Q: A long helix, its neighbouring strand and the loops beside them form the face of bacterial ribosome-binding factor A that a 65-residue minibinder covers. Here are the two starting sequences.
Target, ribosome-binding factor A: MPLLKRSEQLEKSLIREINNIIYRKINDPRIKFVTITRIKVSSDLRYADIFVTIFNDKAQQIKTLKGLKSATKFIRGELGKDIKLRYVPNIKFIIDEDLERQYKLLNIITEVNEQQSNLKKDKNNE
Starting binder: SRPLREALHLLLLMRRYAELGLDDMVDRVLRRFQAVRPKVDPDDPAFRRLYRRFRRFYRRYLRRR

Predicted structure:
């Protein structure tokens, strides 16, 4: 029976730890409503793509990504405390486009069902 | 409809975490879903469709967990 790859084991650990760091230890007000959906670690374990969803409008998603980028060094520092690694991978935050697409399709269906309530000039009828 | 959109998002997220074998994250997201669920119209077509798929998925997930 094949064992999980080391990258896959690390990916699971990173999902848990980075979610905890973001929700419990980061005070940047731009970083809100962020959920980590998937992490892809390179085979040499040096790099990690952190896929996220941000439950907010597009303008706020941009601000949140800037906040996450500016927090990268802090997040890596916290990972070094909480995970036993030879070295902490370099991380990069990316919008999870597959999950985002599924979410947008559901929002379109919802907005069609709510057409009658769409008379407000609306800040956002998602 | 904000509660509806949040509930749909949480259902999708639970599926993603269950596929990764992250049972503790599934449980955390489920608790958030249950807190939002009373605010959602149970007869909304998008919610009914996704929730029905989720119940079938979740029953299978519990058996192998």
């Amino acid at each position: 029976m094949p064992l999980l790859k080391r990258s896959e084991q690390l990916e699971k650990s990173l999902i848990r730890e980075i979610n905890n760091i973001i929700y419990r230890k980061i005070n940047d007000p731009r970083i809100k409503f962020v959920t980590i959906t998937r992490i892809k670690v390179s085979s040499d374990l040096r790099y990690a793509d952190i896929f996220v969803t941000i439950f907010n409008d597009k303008a706020q998603q941009i601000k949140t990504l800037k906040g996450l980028k500016s927090a990268t060094k802090f997040i890596r520092g916290e990972l070094g405390k909480d995970i036993k690694l030879r070295y902490v991978p370099n991380i990069k935050f990316i919008i999870d486009e597959d999950l985002e697409r599924q979410y947008k399709l559901l929002n379109i269906i919802t907005e069609v069902n709510e057409q009658q309530s769409n008379l407000k000039k609306d800040k956002n009828n998602e | 409809s904000r509660p509806l959109r949040e509930a749909l998002h949480l259902l999708l997220l639970m599926r993603r975490y269950a596929e990764l074998g992250l049972d503790d994250m599934v449980d955390r997201v489920l608790r958030r879903f249950q807190a939002v669920r009373p605010k959602v119209d149970p007869d909304d077509p998008a919610f009914r469709r996704l929730y029905r798929r989720f119940r079938r998925f979740y029953r299978r997930y519990l058996r192998r967990r």
What holds them together?

A: Mostly the binder's first helix. Its R5 and E6 lie against the target's F55, its L8 and L12 against L106, and its R16 forms salt bridges with D96 and D98. Y17 hydrogen-bonds to N19 and to the backbone of I36. Further on, L22 rests on K12 and I15, and D24 pairs with the target's R16. No measured affinities support any of this: structures and outcomes alike are computed. The starting design is the first reference.

Q: Does R16E, in the middle of helix 1, leave binding intact?

A: No, it is predicted to impair binding. In the reference, R16 bridges the target's D96 and D98 and touches T37, despite having the like-charged R38 nearby. E16 has no reliably modelled position. A likely reason is charge: an acid facing two acids should be repelled. The reference stays.

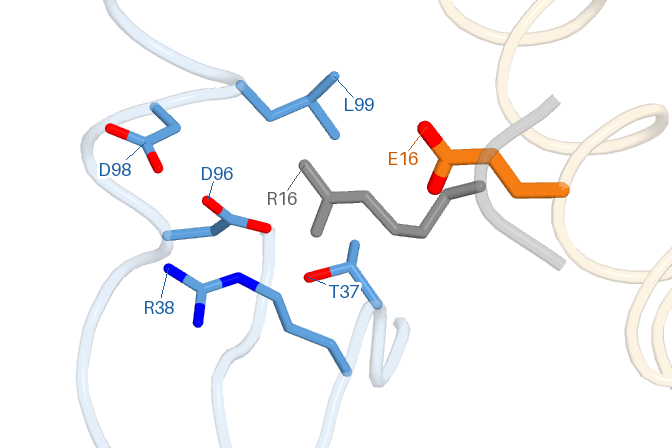
Close-up of R16E, with the old side chain gray, the new one orange and the target's T37, R38, D96, D98 and L99 blue. Throughout, dashed lines are the polar contacts of just the one model drawn; a bond that most other predictions lack is treated as absent in the text.

Q: Hypothetically, would L20Y at the end of helix 1, together with R32F in helix 2, make this binder worse at binding the target or better?

A: Worse, by prediction. L20 gives a hydrogen bond from its own backbone to the target's K12, while R32 has no lasting contact. Neither new aromatic is placed with confidence. The two swaps come together, so the loss can't be assigned to either, and the contacts don't settle why. The reference is unchanged.

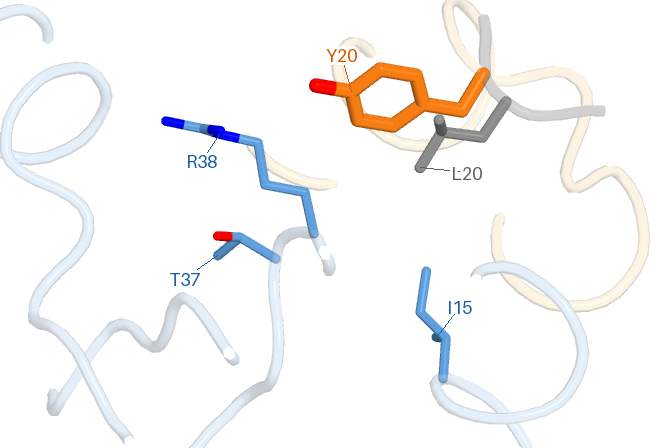
Close-up of L20Y beside the target's I15, T37 and R38.

Q: Is the L22R variant, changed in the loop after helix 1, a stronger binder?

A: No, it's predicted to be a weaker one. L22 lies against the target's K12 and I15, but R22 finds no dependable place. This patch also includes the target's R16, so a new positive charge probably meets repulsion where a greasy side chain had fitted. The reference stays.

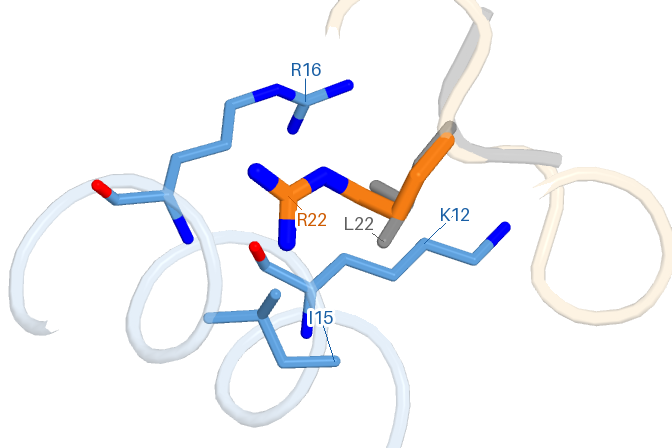
Close-up of L22R, laid onto the earlier design's pose, with the target's K12, I15 and R16.

Q: Predict the direction in which E6R, near the start of helix 1, shifts affinity for the target.

A: Upward, and by a large margin; affinity likely rises. Both E6 and R6 rest on the target's F55, so the partner is the same. What changes is the charge, and a positive side chain plausibly suits the face of an aromatic ring better than a negative one. In the model, R2 also reaches F55, L12 reaches Y103 and Y17 reaches T35. The E6R mutant becomes the reference.

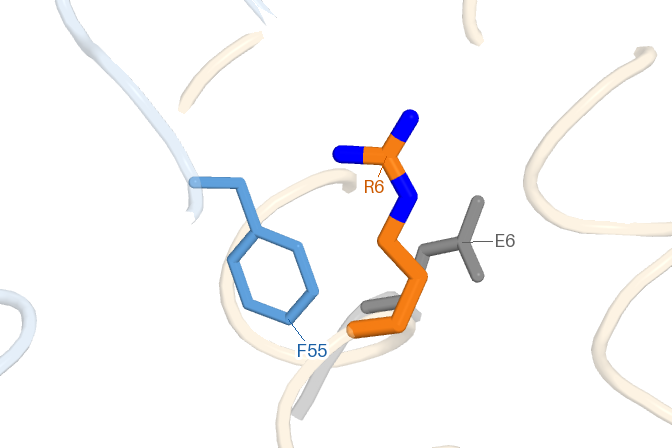
Close-up of E6R against the target's F55.

Q: Does the pair L12M and L20Q, both in helix 1, disrupt the binder's association with the target?

A: No, association is predicted to be essentially unaffected. M12 keeps L12's contacts with the target's Q102, Y103 and L106, as might be expected of one flexible hydrophobic side chain replacing another. Q20 keeps the backbone hydrogen bond to K12, adds one from its side chain to the backbone of T37, and touches R38. Those extra contacts bring no predicted gain for the pair. The reference stays with E6R alone.

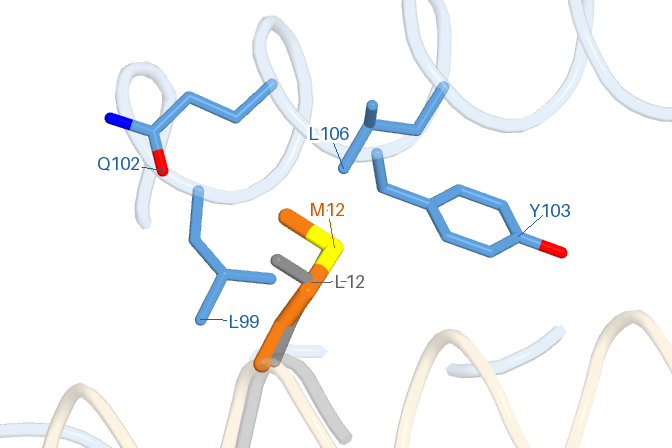
Close-up of L12M with the target's L99, Q102, Y103 and L106.

Q: Does R6W leave binding intact?

A: No, it is predicted to impair binding severely. R6 sits on the target's F55, whereas W6 has no trustworthy placement. Aromatic rings can stack, but here the bulky, uncharged ring seems a poor stand-in for arginine. The reference keeps R6.

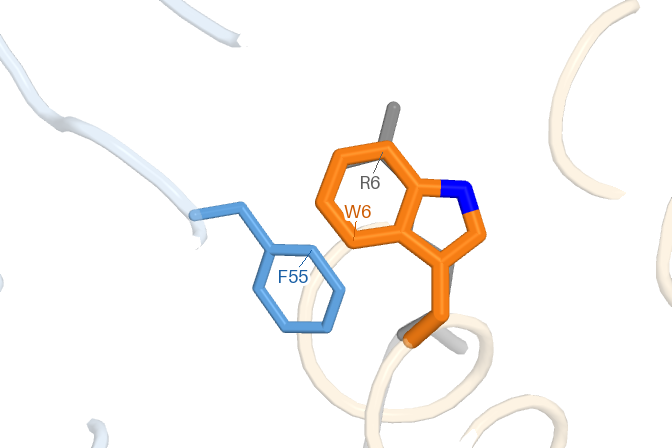
Close-up of R6W, laid onto the earlier design's pose, with the target's F55.

Q: Hypothetically, would R28W in helix 2 plus D44Y in the loop before helix 3 make this binder worse at binding the target or better?

A: Worse, according to the model. On paper the pair looks helpful: W28 gains contact with the target's Y23, and Y44 lies on E114, where D44 had been an acid near an acid. Yet the binder's R16 loses its contact with T37. Whether that accounts for the drop is unclear, and neither swap can be singled out. The reference is unchanged.

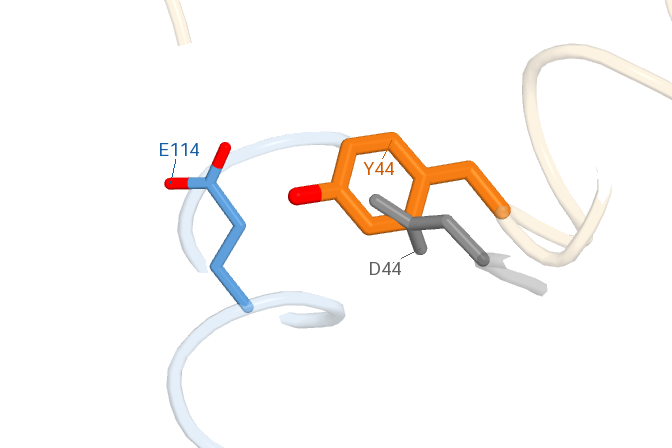
Close-up of D44Y with the target's E114.

Q: Is the R16I variant a stronger binder?

A: No, it's predicted to be a far weaker one. In the current reference R16 touches the target's T37 and L99 and holds a salt bridge with D96. I16 can't form that bridge, and its position isn't modelled reliably. With R16E also predicted to lose, the positive charge itself appears to matter here. The reference keeps R16.

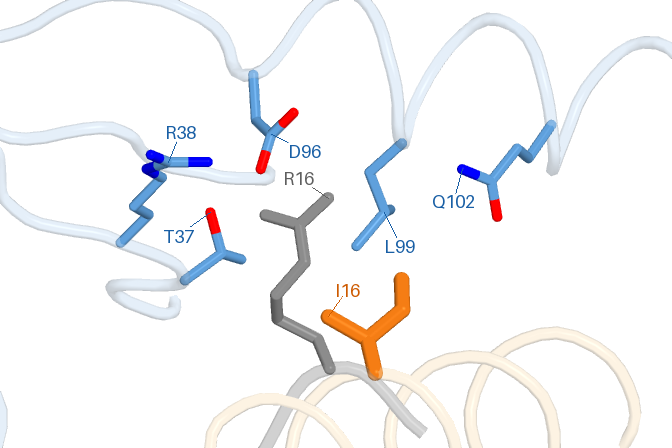
Close-up of R16I, laid onto the earlier design's pose, with the target's T37, R38, D96, L99 and Q102.

Q: Predict the direction in which R53W, in helix 3, shifts affinity for the target.

A: Neither direction; affinity is likely unchanged. R53 only grazes the target's L106, while W53 rests on it fully. That is a sensible hydrophobic pairing, but the prediction gives no credit for it. The reference stays.

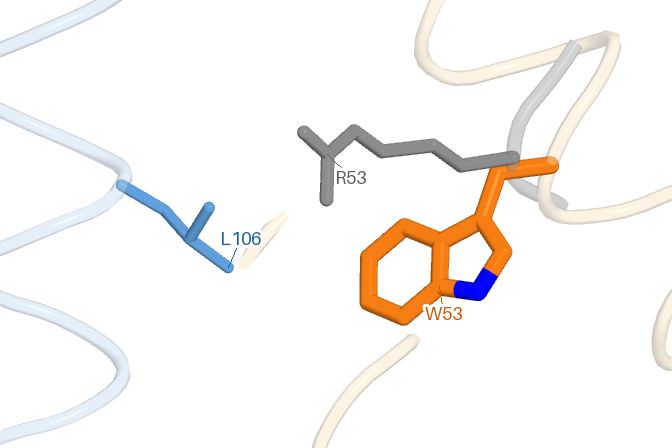
Close-up of R53W with the target's L106.

Q: Does R2N, at the very start of the binder, disrupt its association with the target?

A: Yes, association is predicted to be badly disrupted. R2 lies on the target's F55; the shorter, uncharged N2 has no lasting contact. The whole pose shifts too. L4 loses T110, R5 trades N107 for Y103, and L12 trades Y103 for L99. Losing arginine's reach and charge beside F55 may be the cause. The reference keeps R2.

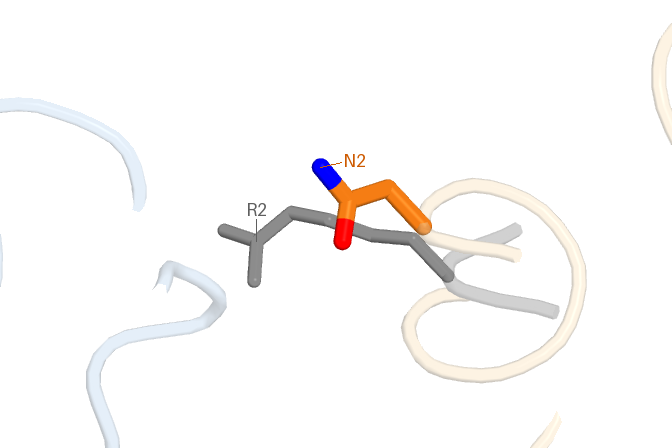
Close-up of R2N, with the old binder laid onto the new pose; no target residue is close enough to be drawn.

Q: Does D24K, in helix 2, leave binding intact?

A: No, it is predicted to impair binding heavily. D24 forms a salt bridge with the target's R16. K24 puts a positive charge opposite a positive charge, so repulsion probably replaces attraction, and the model offers no firm position for it. The reference keeps D24.

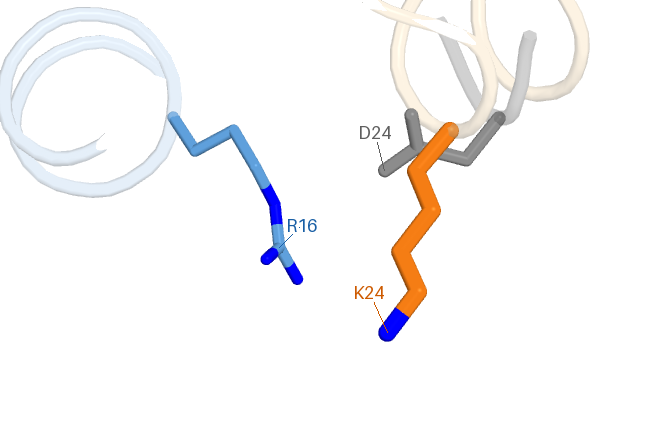
Close-up of D24K with the target's R16.

Q: Hypothetically, would R6S and L12K together make this binder worse at binding the target or better?

A: Much worse, by prediction. R6 gives up its place on F55, and L12 its contacts with the target's Q102, Y103 and L106; neither replacement is confidently placed. A charged lysine is an unlikely match for that partly greasy patch, and serine is too small to replace arginine. How much each swap costs can't be separated. The reference stays.

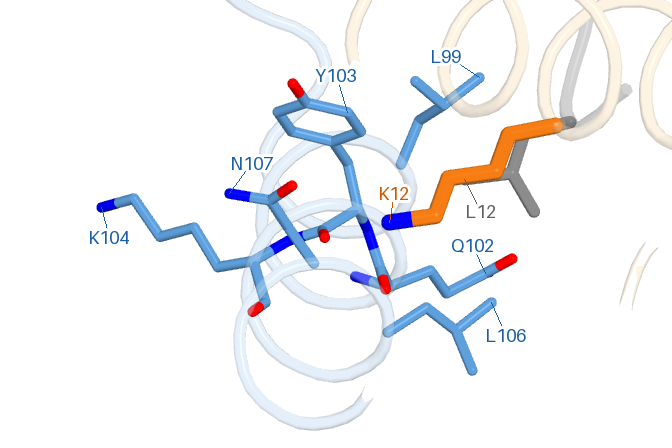
Close-up of L12K, laid onto the earlier design's pose, with the target's L99, Q102, Y103, K104, L106 and N107.

Q: Is the variant with Y17H in helix 1 and R32L in helix 2 a stronger binder?

A: No, it's predicted to be a much weaker one. Y17 touches the target's T35 and hydrogen-bonds to the backbone of I36, while R32 merely skims Y23. Neither H17 nor L32 has a dependable position. Y17 has more to lose, so the smaller histidine is the likelier culprit, but the pair doesn't prove it. The reference is unchanged.

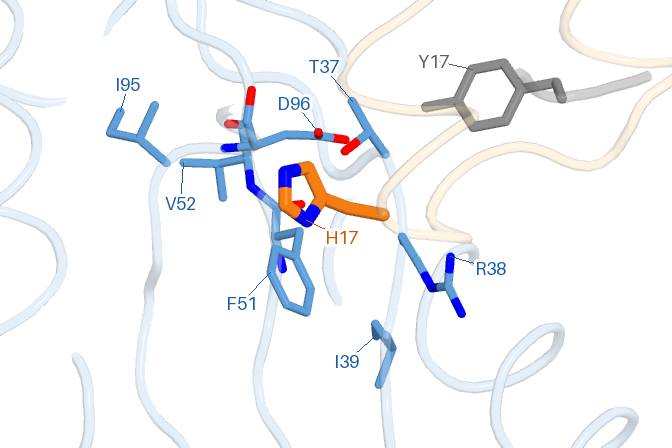
Close-up of Y17H, laid onto the earlier design's pose, with the target's T37, R38, I39, F51, V52, I95 and D96.

Q: Predict the direction in which R5Y, in helix 1, shifts affinity for the target.

A: Downward, and steeply; affinity likely drops. R5 rests against the target's F55 and N107, and Y5 has no reliable placement there. Tyrosine lacks arginine's positive charge, which may be what this spot misses. The reference keeps R5.

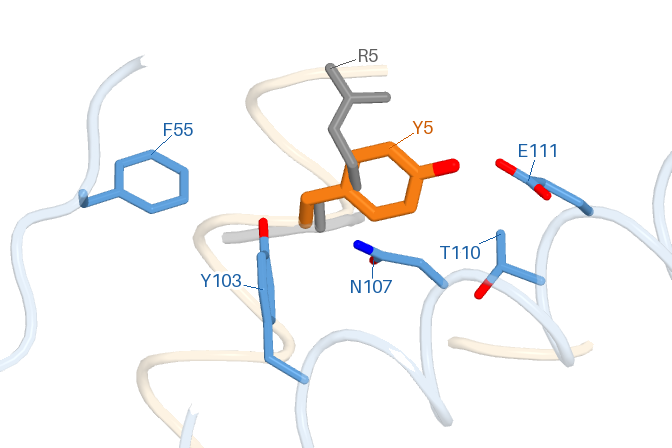
Close-up of R5Y with the target's F55, Y103, N107, T110 and E111.

Q: Does G21K, in the loop after helix 1, disrupt the binder's association with the target?

A: Yes, association is predicted to be disrupted. G21 and K21 both make only slight contact with the target's K12, so the contact list hardly changes. Placing one lysine beside another is a plausible cost. The reference keeps G21.

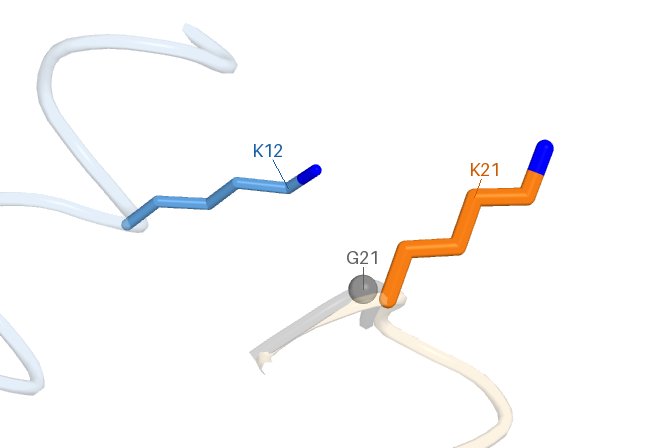
Close-up of G21K with the target's K12.

Q: Does L11F, in helix 1, leave binding intact?

A: Yes, and it is predicted to improve it. The contacts don't explain why: neither L11 nor F11 holds a steady contact with the target. Elsewhere A46 gains T110, while Y17 loses T35 and L20 loses its backbone hydrogen bond to K12. The L11F mutant, which also carries E6R, becomes the reference.

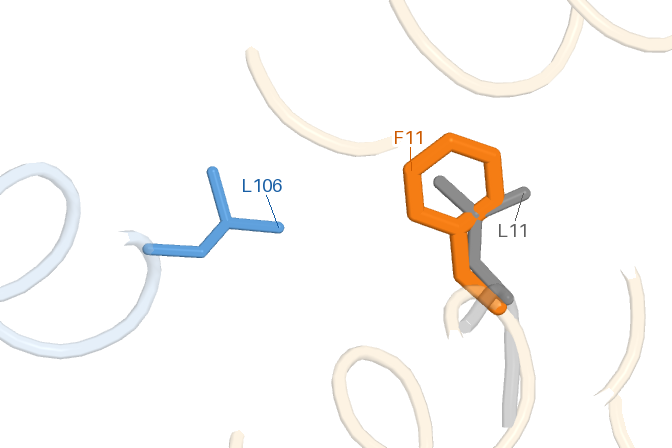
Close-up of L11F with the target's L106.

Q: Hypothetically, would R2F and D24Q together make this binder worse at binding the target or better?

A: Much worse, by prediction. F2 still lies on the target's F55, so keeping that contact isn't enough. Q24 is neutral, so it can't form D24's salt bridge with the target's R16 and only brushes against it. That loss may weigh heavily, though the pair leaves the shares unknown. The reference stays.

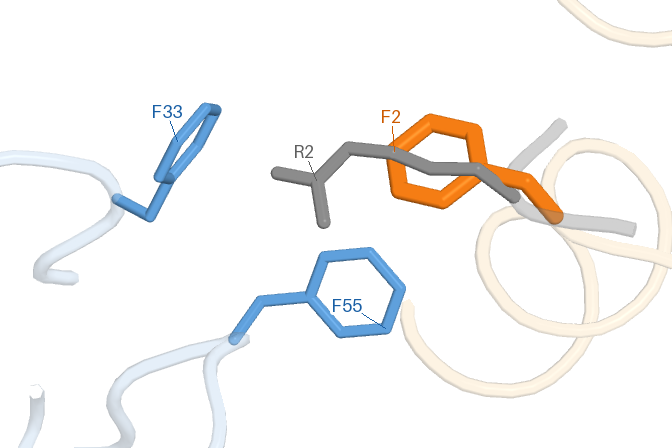
Close-up of R2F with the target's F33 and F55.

Q: Is the variant with L8V and L12A, both in helix 1, a stronger binder?

A: Yes, it's predicted to be stronger. V8 keeps the target's Y103 and L106 but gives up N107; A12 keeps only Y103. In return, R15 gains L106, and L4 and A46 move from T110 to V112. Perhaps the smaller side chains allow this better overall fit, but neither swap is tested alone. This mutant becomes the reference.

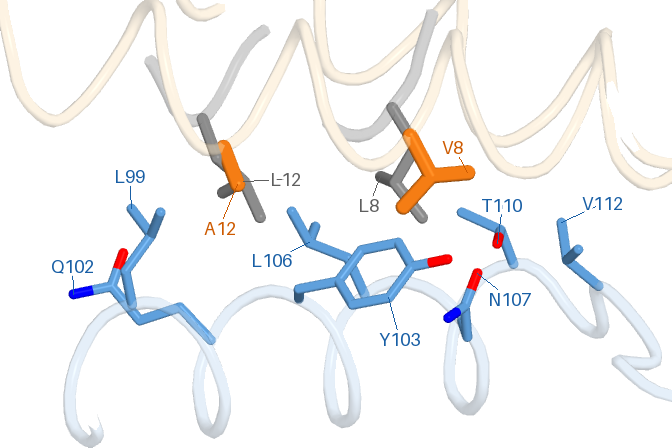
Close-up of L8V and L12A with the target's L99, Q102, Y103, L106, N107, T110 and V112.

Q: With no more swaps to consider, which design is best overall?

A: The L8V, L12A mutant, which also carries E6R and L11F. It is predicted to bind far more strongly than the starting design, and its modelled interface is confident.
Best design: SRPLRRAVHLFALMRRYAELGLDDMVDRVLRRFQAVRPKVDPDDPAFRRLYRRFRRFYRRYLRRR

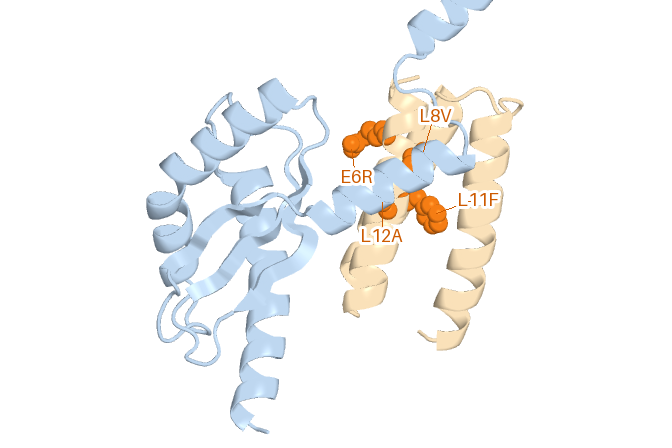
The whole final complex, with the target pale blue, the binder pale orange and the side chains that differ from the start as orange spheres.

Q: So what does this target want from a binder?

A: Around F55, the predictions favor arginine at binder positions 2, 5 and 6. Asparagine at 2, tyrosine at 5, and glutamate or tryptophan at 6 all do worse. Beside D96 and D98, position 16 needs a positive charge; both an acid and a greasy side chain lose. Opposite the target's R16, position 24 wants an acid, and lysine is a clear mistake by prediction.

Near K12 and I15, the predictions favor a hydrophobic residue at 22 and no added positive charge at 21 or 22. Tyrosine at 17 looks worth keeping for its hydrogen bonds, though its only test came with a second swap. Along Y103 and L106, small hydrophobic residues at 8 and 12 look favorable as a pair, and lysine at 12 looks risky, though it too was tried only in company.

Finally, an extra contact is no guarantee: W53 gains one without any predicted benefit, while F11 helps without touching the target steadily.